# Molecular recognition of a bacterial cytoplasmic protein by a nanobody

The target is a bacterial cytoplasmic protein, or possibly one domain of it.

Target sequence: MFKDKTVAAEISALMLEIGAKLDNSVSLVQKSCDESELNTYRSAVGEIMGRMLIDIMNPIYKQHSELKPEQLS

Starting nanobody, numbered sequentially along the chain: EVQLLESGGGEVQPGGSLRLSCAASGFTDGISITSWYRQAPGKQREWVSTIGFFGGIDYAESVKGRFTISRDNAKNTLYLQMSSLRAEDTAVYYCAKTVLSLTGGLVGQETYWGQGTLVTVKP

The two are predicted to dock like this:
Amino acid sequence: MFKDKTVAAEISALMLEIGAKLDNSVSLVQKSCDESELNTYRSAVGEIMGRMLIDIMNPIYKQHSELKPEQLS
Amino acid sequence: EVQLLESGGGEVQPGGSLRLSCAASGFTDGISITSWYRQAPGKQREWVSTIGFFGGIDYAESVKGRFTISRDNAKNTLYLQMSSLRAEDTAVYYCAKTVLSLTGGLVGQETYWGQGTLVTVKP
Repeated sequence: MFKDKTVAAEISALMLEIGAKLDNSVSLVQKSCDESELNTYRSAVGEIMGRMLIDIMNPIYKQHSELKPEQLS
Repeated sequence: EVQLLESGGGEVQPGGSLRLSCAASGFTDGISITSWYRQAPGKQREWVSTIGFFGGIDYAESVKGRFTISRDNAKNTLYLQMSSLRAEDTAVYYCAKTVLSLTGGLVGQETYWGQGTLVTVKP
């Protein structure tokens, strides 16, 4: 996606930070809400995180494979 | 055909340790949320621990500091290392996996469950 490796690295770091915060929000709902609310929220968050991965992060890692974190394999 | 198979359950004394495994097979590439749940006799299913979509790890308060969730992506296996086991940890333990997929511009999600493995902590 980005030719400039510094820009690619900064945007990748931002996406990982956002992804971690979204994971934490799903955990909050897991702990505090019923199964119906959890399923609805997790589905919505999953759509957001899936778009982030497919449309932003994977294009970055295709061009800068060294930036891809191991946990996203 | 997708499958989750738990193993590693058994009987153990209080203070003992067990490691549970959940072998996943038949899943396609993608990101997932993977979790352990448990159900004690006469009680509702209880969440234990999760590895989130981006690898964030969290635990139920009742097991925090005693249980460690991990996974080996090369083996498609989720683990739960249990230590300092107590009588209240007696339950059938289930793994669950929610998989994300992208089809026609839409993100799909499906959740799969294992059949469970029994952990008994003897008094």

All structures and outcomes here are computed predictions, with no binding measured.

## 1. F54M

Binder Phe54, in CDR2, rests against target Leu16, Gly19, Met49, Met57 and Leu72, and its backbone hydrogen-bonds to Asp23. Judged against the starting baseline, the F54M candidate's predicted hold is looser.

No reliable pose emerges. A flexible methionine may fill this largely nonpolar site less well than a broad ring.

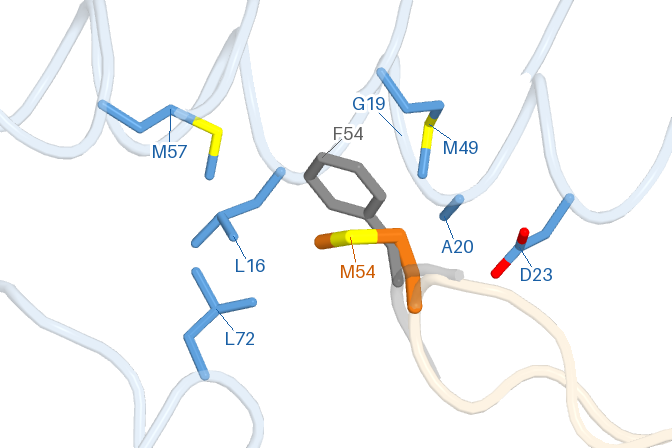
F54M, with the old side chain gray, the new one orange, and target residues including Leu16, Met49 and Met57 blue. Here and below, any dashes link polar atoms that lie close in one sampled model; some don't hold up in repeat predictions, and the text doesn't count them.

## 2. I31S

Binder Ile31, in CDR1, touches target Leu53. I31S is predicted to impair binding.

The candidate cannot be placed with confidence. Small, polar serine probably gives up a useful hydrophobic contact with the leucine.

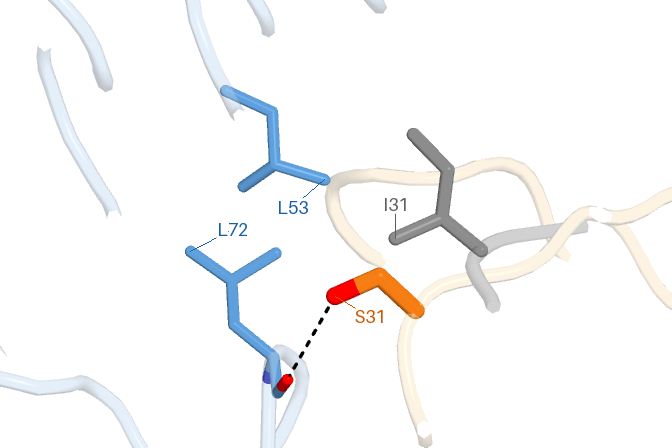
I31S beside target Leu53 and Leu72.

## 3. F53G

Binder Phe53, in CDR2, lies against target Gly46 and Met49, with a backbone hydrogen bond to Asp23. Modelled binding by the F53G candidate trails that of the baseline.

Its pose is uncertain. Glycine removes the side chain and frees the backbone, which may cost both packing and loop order.

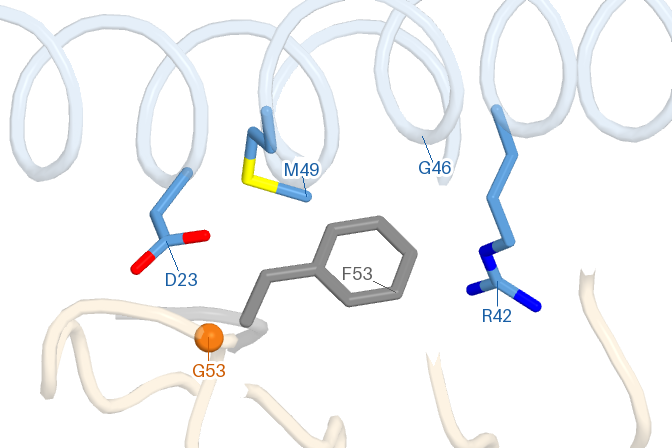
F53G near target Asp23, Gly46 and Met49.

## 4. Q109T

Binder Gln109, in CDR3, contacts target Ser43 and hydrogen-bonds to its backbone. With Q109T, the computed hold is neither firmer nor looser than the baseline's, and glutamine stays.

Threonine hydrogen-bonds to target Ser43 and touches Gly46, while binder Phe54 loses target Leu72. One polar side chain seems able to stand in for the other.

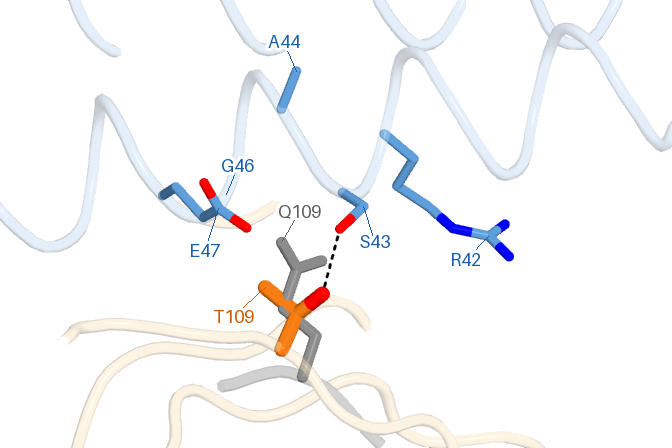
Q109T alongside target Ser43 and Gly46.

## 5. G56V

Binder Gly56, in CDR2, makes a backbone hydrogen bond to target Asp23. G56V is expected to improve binding greatly, and this candidate becomes the baseline.

Valine keeps the bond and adds packing against target Ala20 and Asp23. Its compact, branched side chain probably covers helix surface that glycine leaves bare, and may also stiffen the loop.

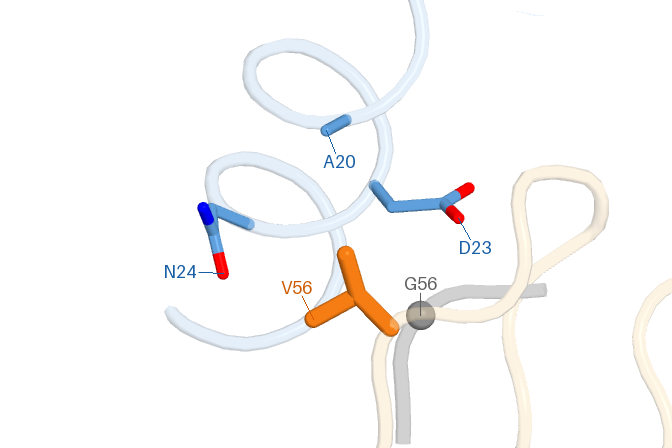
G56V facing target Ala20, Asp23 and Asn24.

## 6. F53H

In the new baseline, binder Phe53 meets target Leu53 and Leu72, its backbone still bonded to Asp23. Predicted binding by the F53H candidate falls far behind.

No dependable pose is found. Histidine is also aromatic, but is probably too polar or too small to suit the target's leucines.

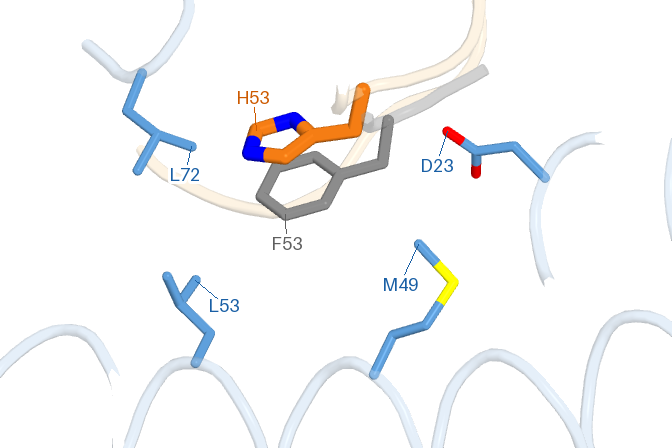
F53H among target Asp23, Met49, Leu53 and Leu72.

## 7. F53S+L102I+V107W

This candidate changes binder Phe53 along with two CDR3 residues: Leu102, which touches target Gly50 and Ile54, and Val107, which touches target Glu47. Against the baseline, its modelled hold is much looser.

Its placement is unresolved. Losing the Phe53 ring could be enough to explain this, though the three effects cannot be separated.

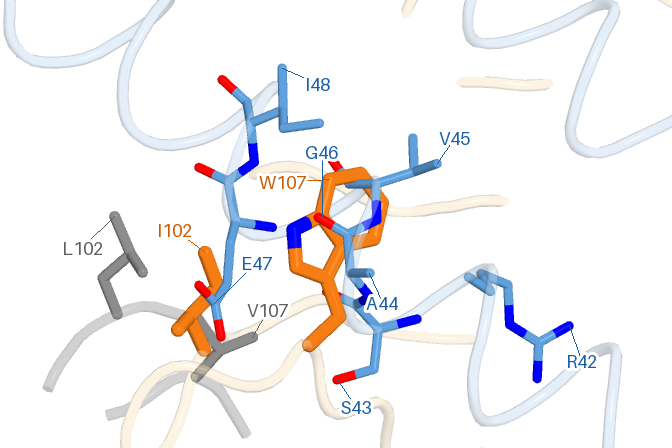
V107W and L102I, overlaid on the baseline pose, along target residues Arg42 to Ile48.

## 8. I31E

Binder Ile31 now contacts target Met49 and Leu53. I31E is predicted to weaken binding.

Glutamate touches target Leu53 and Leu72 and hydrogen-bonds to the Ser73 backbone. Other contacts shift, with gains as well as losses. As with serine, a polar group seems ill suited to this patch, and the new bond may not repay the cost of stripping water from a charge.

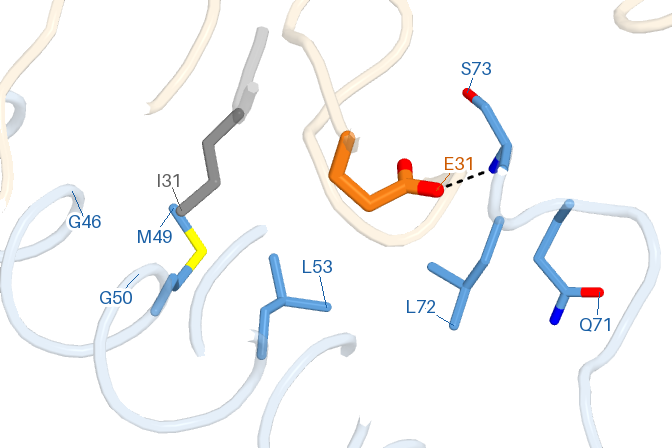
I31E near target Met49, Leu53, Leu72 and Ser73.

## 9. G52H+D58T+Q109E

Binder Gly52 grazes target Asp23. Binder Asp58 hydrogen-bonds to target Ser27 and forms a salt bridge with Lys31, while binder Gln109 bonds to the target's Ser43 backbone. With all three mutated, computed binding trails the baseline by a wide margin.

His52 presses on target Asp23 and Val26, but Thr58 and Glu109 only skim the target, and binder Trp47 loses target Lys31. Lost polar bonds and crowding at position 52 may both contribute.

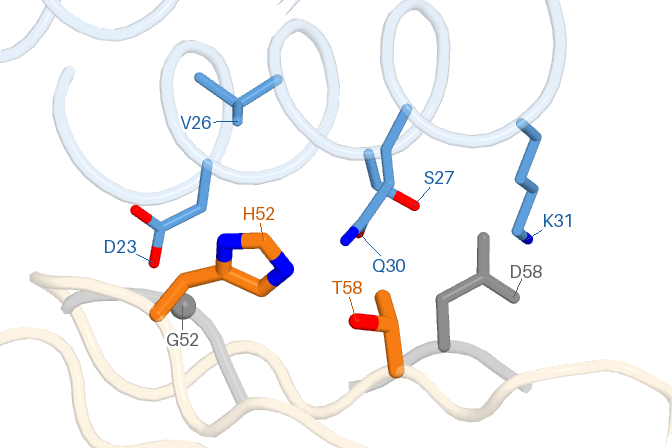
D58T and G52H opposite target Asp23, Val26, Ser27 and Lys31.

## 10. F54H+V56K+T98E

Binder Phe54 occupies its nonpolar site, Val56 covers target Ala20 and Asp23, and binder Thr98 brushes target Arg42. Compared with the baseline, the candidate replacing all three has a far looser predicted hold.

It has no trustworthy pose. Putting polar groups in place of two hydrophobic CDR2 side chains is a plausible cause, but no mutation is isolated.

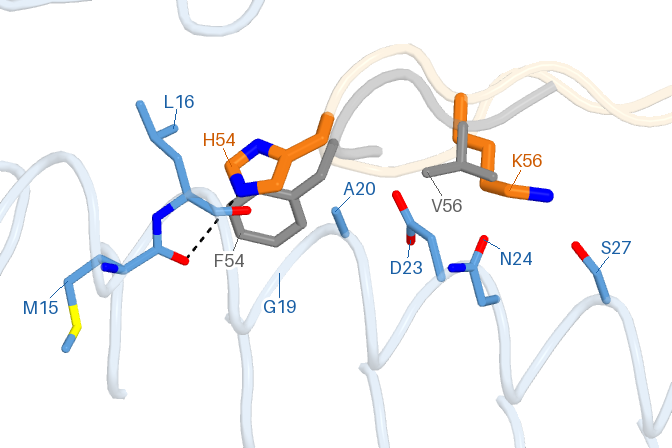
F54H and V56K by target Leu16, Gly19, Ala20 and Asp23.

## 11. G52R

Binder Gly52, in marginal contact with target Asp23, now changes alone. G52R is expected to impair binding severely.

Arginine contacts target Asp23 and Ser27 and hydrogen-bonds to Gln30. However, binder Trp47 leaves target Gln30 and Lys31, and binder Phe53 loses its backbone bond to target Asp23. The long side chain appears to displace interactions worth more than those it adds.

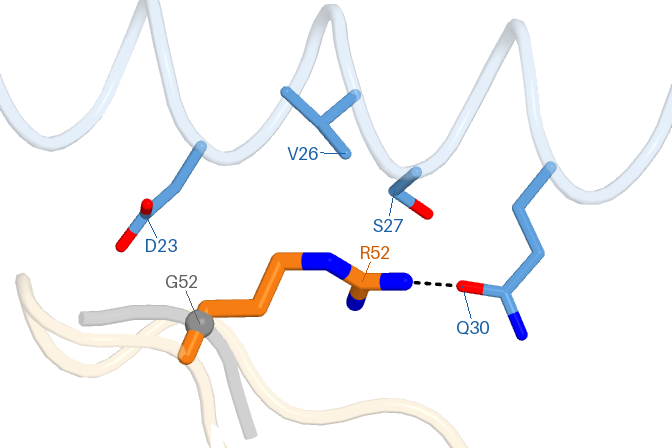
G52R with target Asp23, Val26, Ser27 and Gln30.

## 12. F53K

Lysine replaces binder Phe53, whose ring lies against target Leu53 and Leu72. Modelled binding by this candidate falls far short of the baseline's.

The prediction settles on no clear pose. Lysine's hydrocarbon stem evidently cannot substitute for the ring, and its charged tip probably suits the leucines poorly.

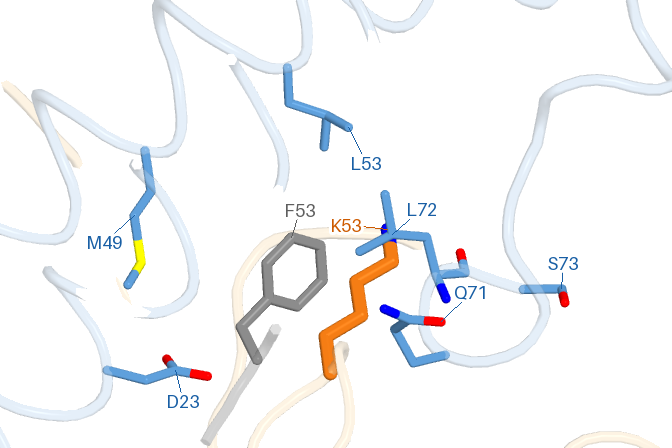
F53K, superimposed on the baseline pose, near target Asp23, Leu53 and Leu72.

## 13. L100F

Binder Leu100, in CDR3, sits on target Gly46. Judged against the baseline, the L100F candidate's predicted hold is firmer, and the mutation is carried forward with G56V.

Phenylalanine keeps the contact and also reaches target Arg42. A glycine leaves a shallow spot on a helix, and the flat ring probably spans both this spot and the arginine one turn away.

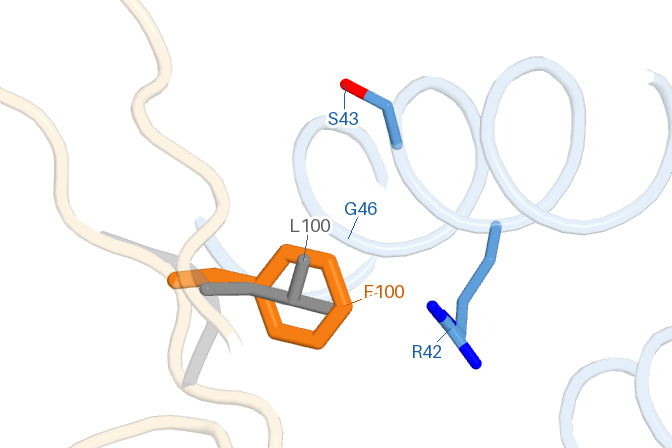
L100F over target Arg42, Ser43 and Gly46.

## 14. T103G

Binder Thr103, in CDR3, has no persistent contact with the target. T103G is predicted to make essentially no difference to binding and is not kept.

Glycine makes no lasting contact either, suggesting that this side chain matters little to recognition.

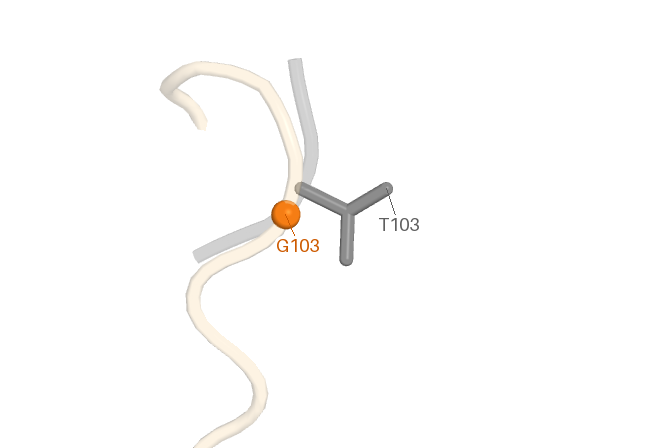
T103G, with no target residue near enough to draw.

## 15. G52I

Isoleucine replaces binder Gly52, which only grazes target Asp23. Computed binding by this candidate lags far behind the baseline's.

Ile52 contacts target Asp23, Val26 and Ser27. Binder Phe53 shifts from target Leu72 toward Val45, Gly46 and Met49, binder Phe54 loses its packing on target Asp23, and binder Trp47 again loses target Lys31. Since charged and nonpolar replacements both fare badly, bulk is the likely problem.

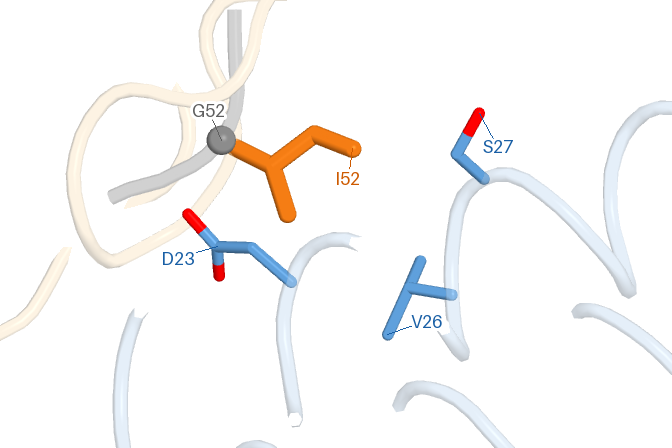
G52I against target Asp23, Val26 and Ser27.

## 16. I57T+Y59W+S101D

Binder Ile57 and Tyr59, in CDR2, and Ser101, in CDR3, make no stable target contacts. With all three mutated, the modelled hold is firmer than the baseline's, and all are kept.

Of the new residues, only Trp59 reaches the target, lightly, at Lys31. Binder Val107 gains target Ser43, while binder Phe54 and Leu102 lose target Leu72 and Ile54, respectively, and binder Asp58 loses its hydrogen bond to target Ser27. These contacts do not explain the gain, and no single mutation can be credited.

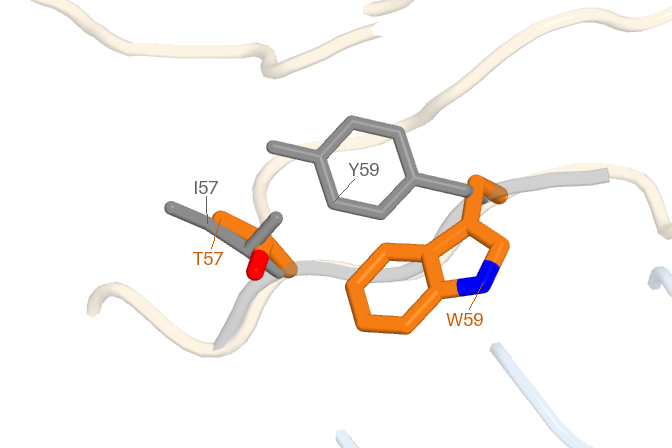
Y59W and I57T, with no target residue close enough to show.

## 17. V56H+T98D+F100E

Binder Val56 covers target Ala20 and Asp23. Binder Thr98 and Phe100 both touch target Arg42, and the ring also meets target Gly46. Together, the mutations are predicted to impair binding greatly, so the baseline stands.

Asp98 forms a salt bridge with target Arg42, but His56 loses target Ala20 and the backbone bond to Asp23, and Glu100 brings a like charge close to target Glu47. Binder Ile31 and Phe53 also leave target Leu53. Repulsion and lost contacts probably outweigh the new ion pair.

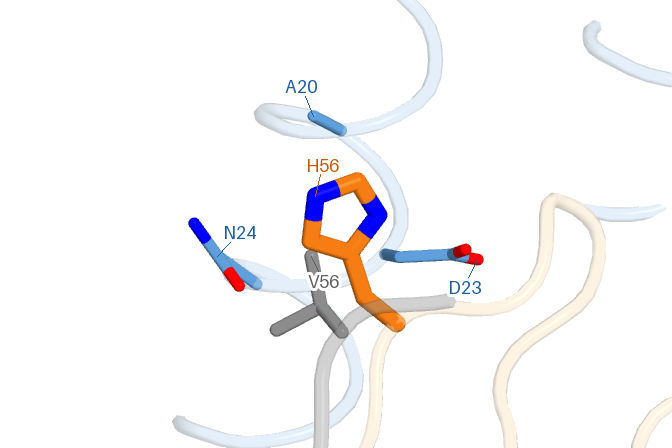
V56H next to target Ala20, Asp23 and Asn24.

## The resulting design

The best design carries G56V+I57T+Y59W+L100F+S101D. It is predicted to bind far better than the start, with a confidently modelled interface.

Final sequence: EVQLLESGGGEVQPGGSLRLSCAASGFTDGISITSWYRQAPGKQREWVSTIGFFGVTDWAESVKGRFTISRDNAKNTLYLQMSSLRAEDTAVYYCAKTVFDLTGGLVGQETYWGQGTLVTVKP

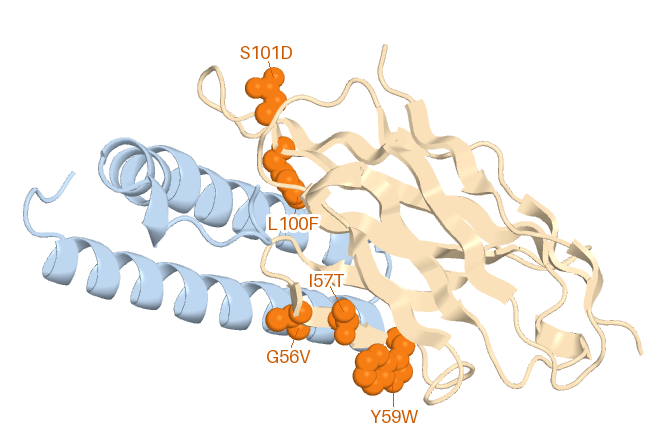
The final complex, with the target pale blue, the binder pale orange and the mutated side chains as orange spheres.

## What the target wants from a binder

The predictions favor a CDR2 whose backbone, from residue 53 to 56, hydrogen-bonds to target Asp23 while its hydrophobic side chains cover the surrounding surface. They prefer phenylalanine at binder position 53, against target Leu53 and Leu72, and at position 54, against target Leu16, Gly19, Met49 and Met57. A compact valine at position 56, over target Ala20, gives the largest predicted gain.

Around this core, they favor nonpolar binder Ile31 against target Leu53 and aromatic binder Phe100 over target Arg42 and Gly46. Binder Trp47 and Asp58 engage target Lys31 through packing and a salt bridge, respectively, though neither is tested alone. Binder position 109 tolerates threonine and position 103 glycine, while I57T+Y59W+S101D is supported only as a set.

The predictions disfavor bulk in place of binder Gly52, polar residues at position 31, and loss of either CDR2 phenylalanine. Evidence from combined mutations also cautions against large polar residues at position 56 and an acid near target Glu47. Added contacts appear to help little when they dislodge the interactions already carrying the interface.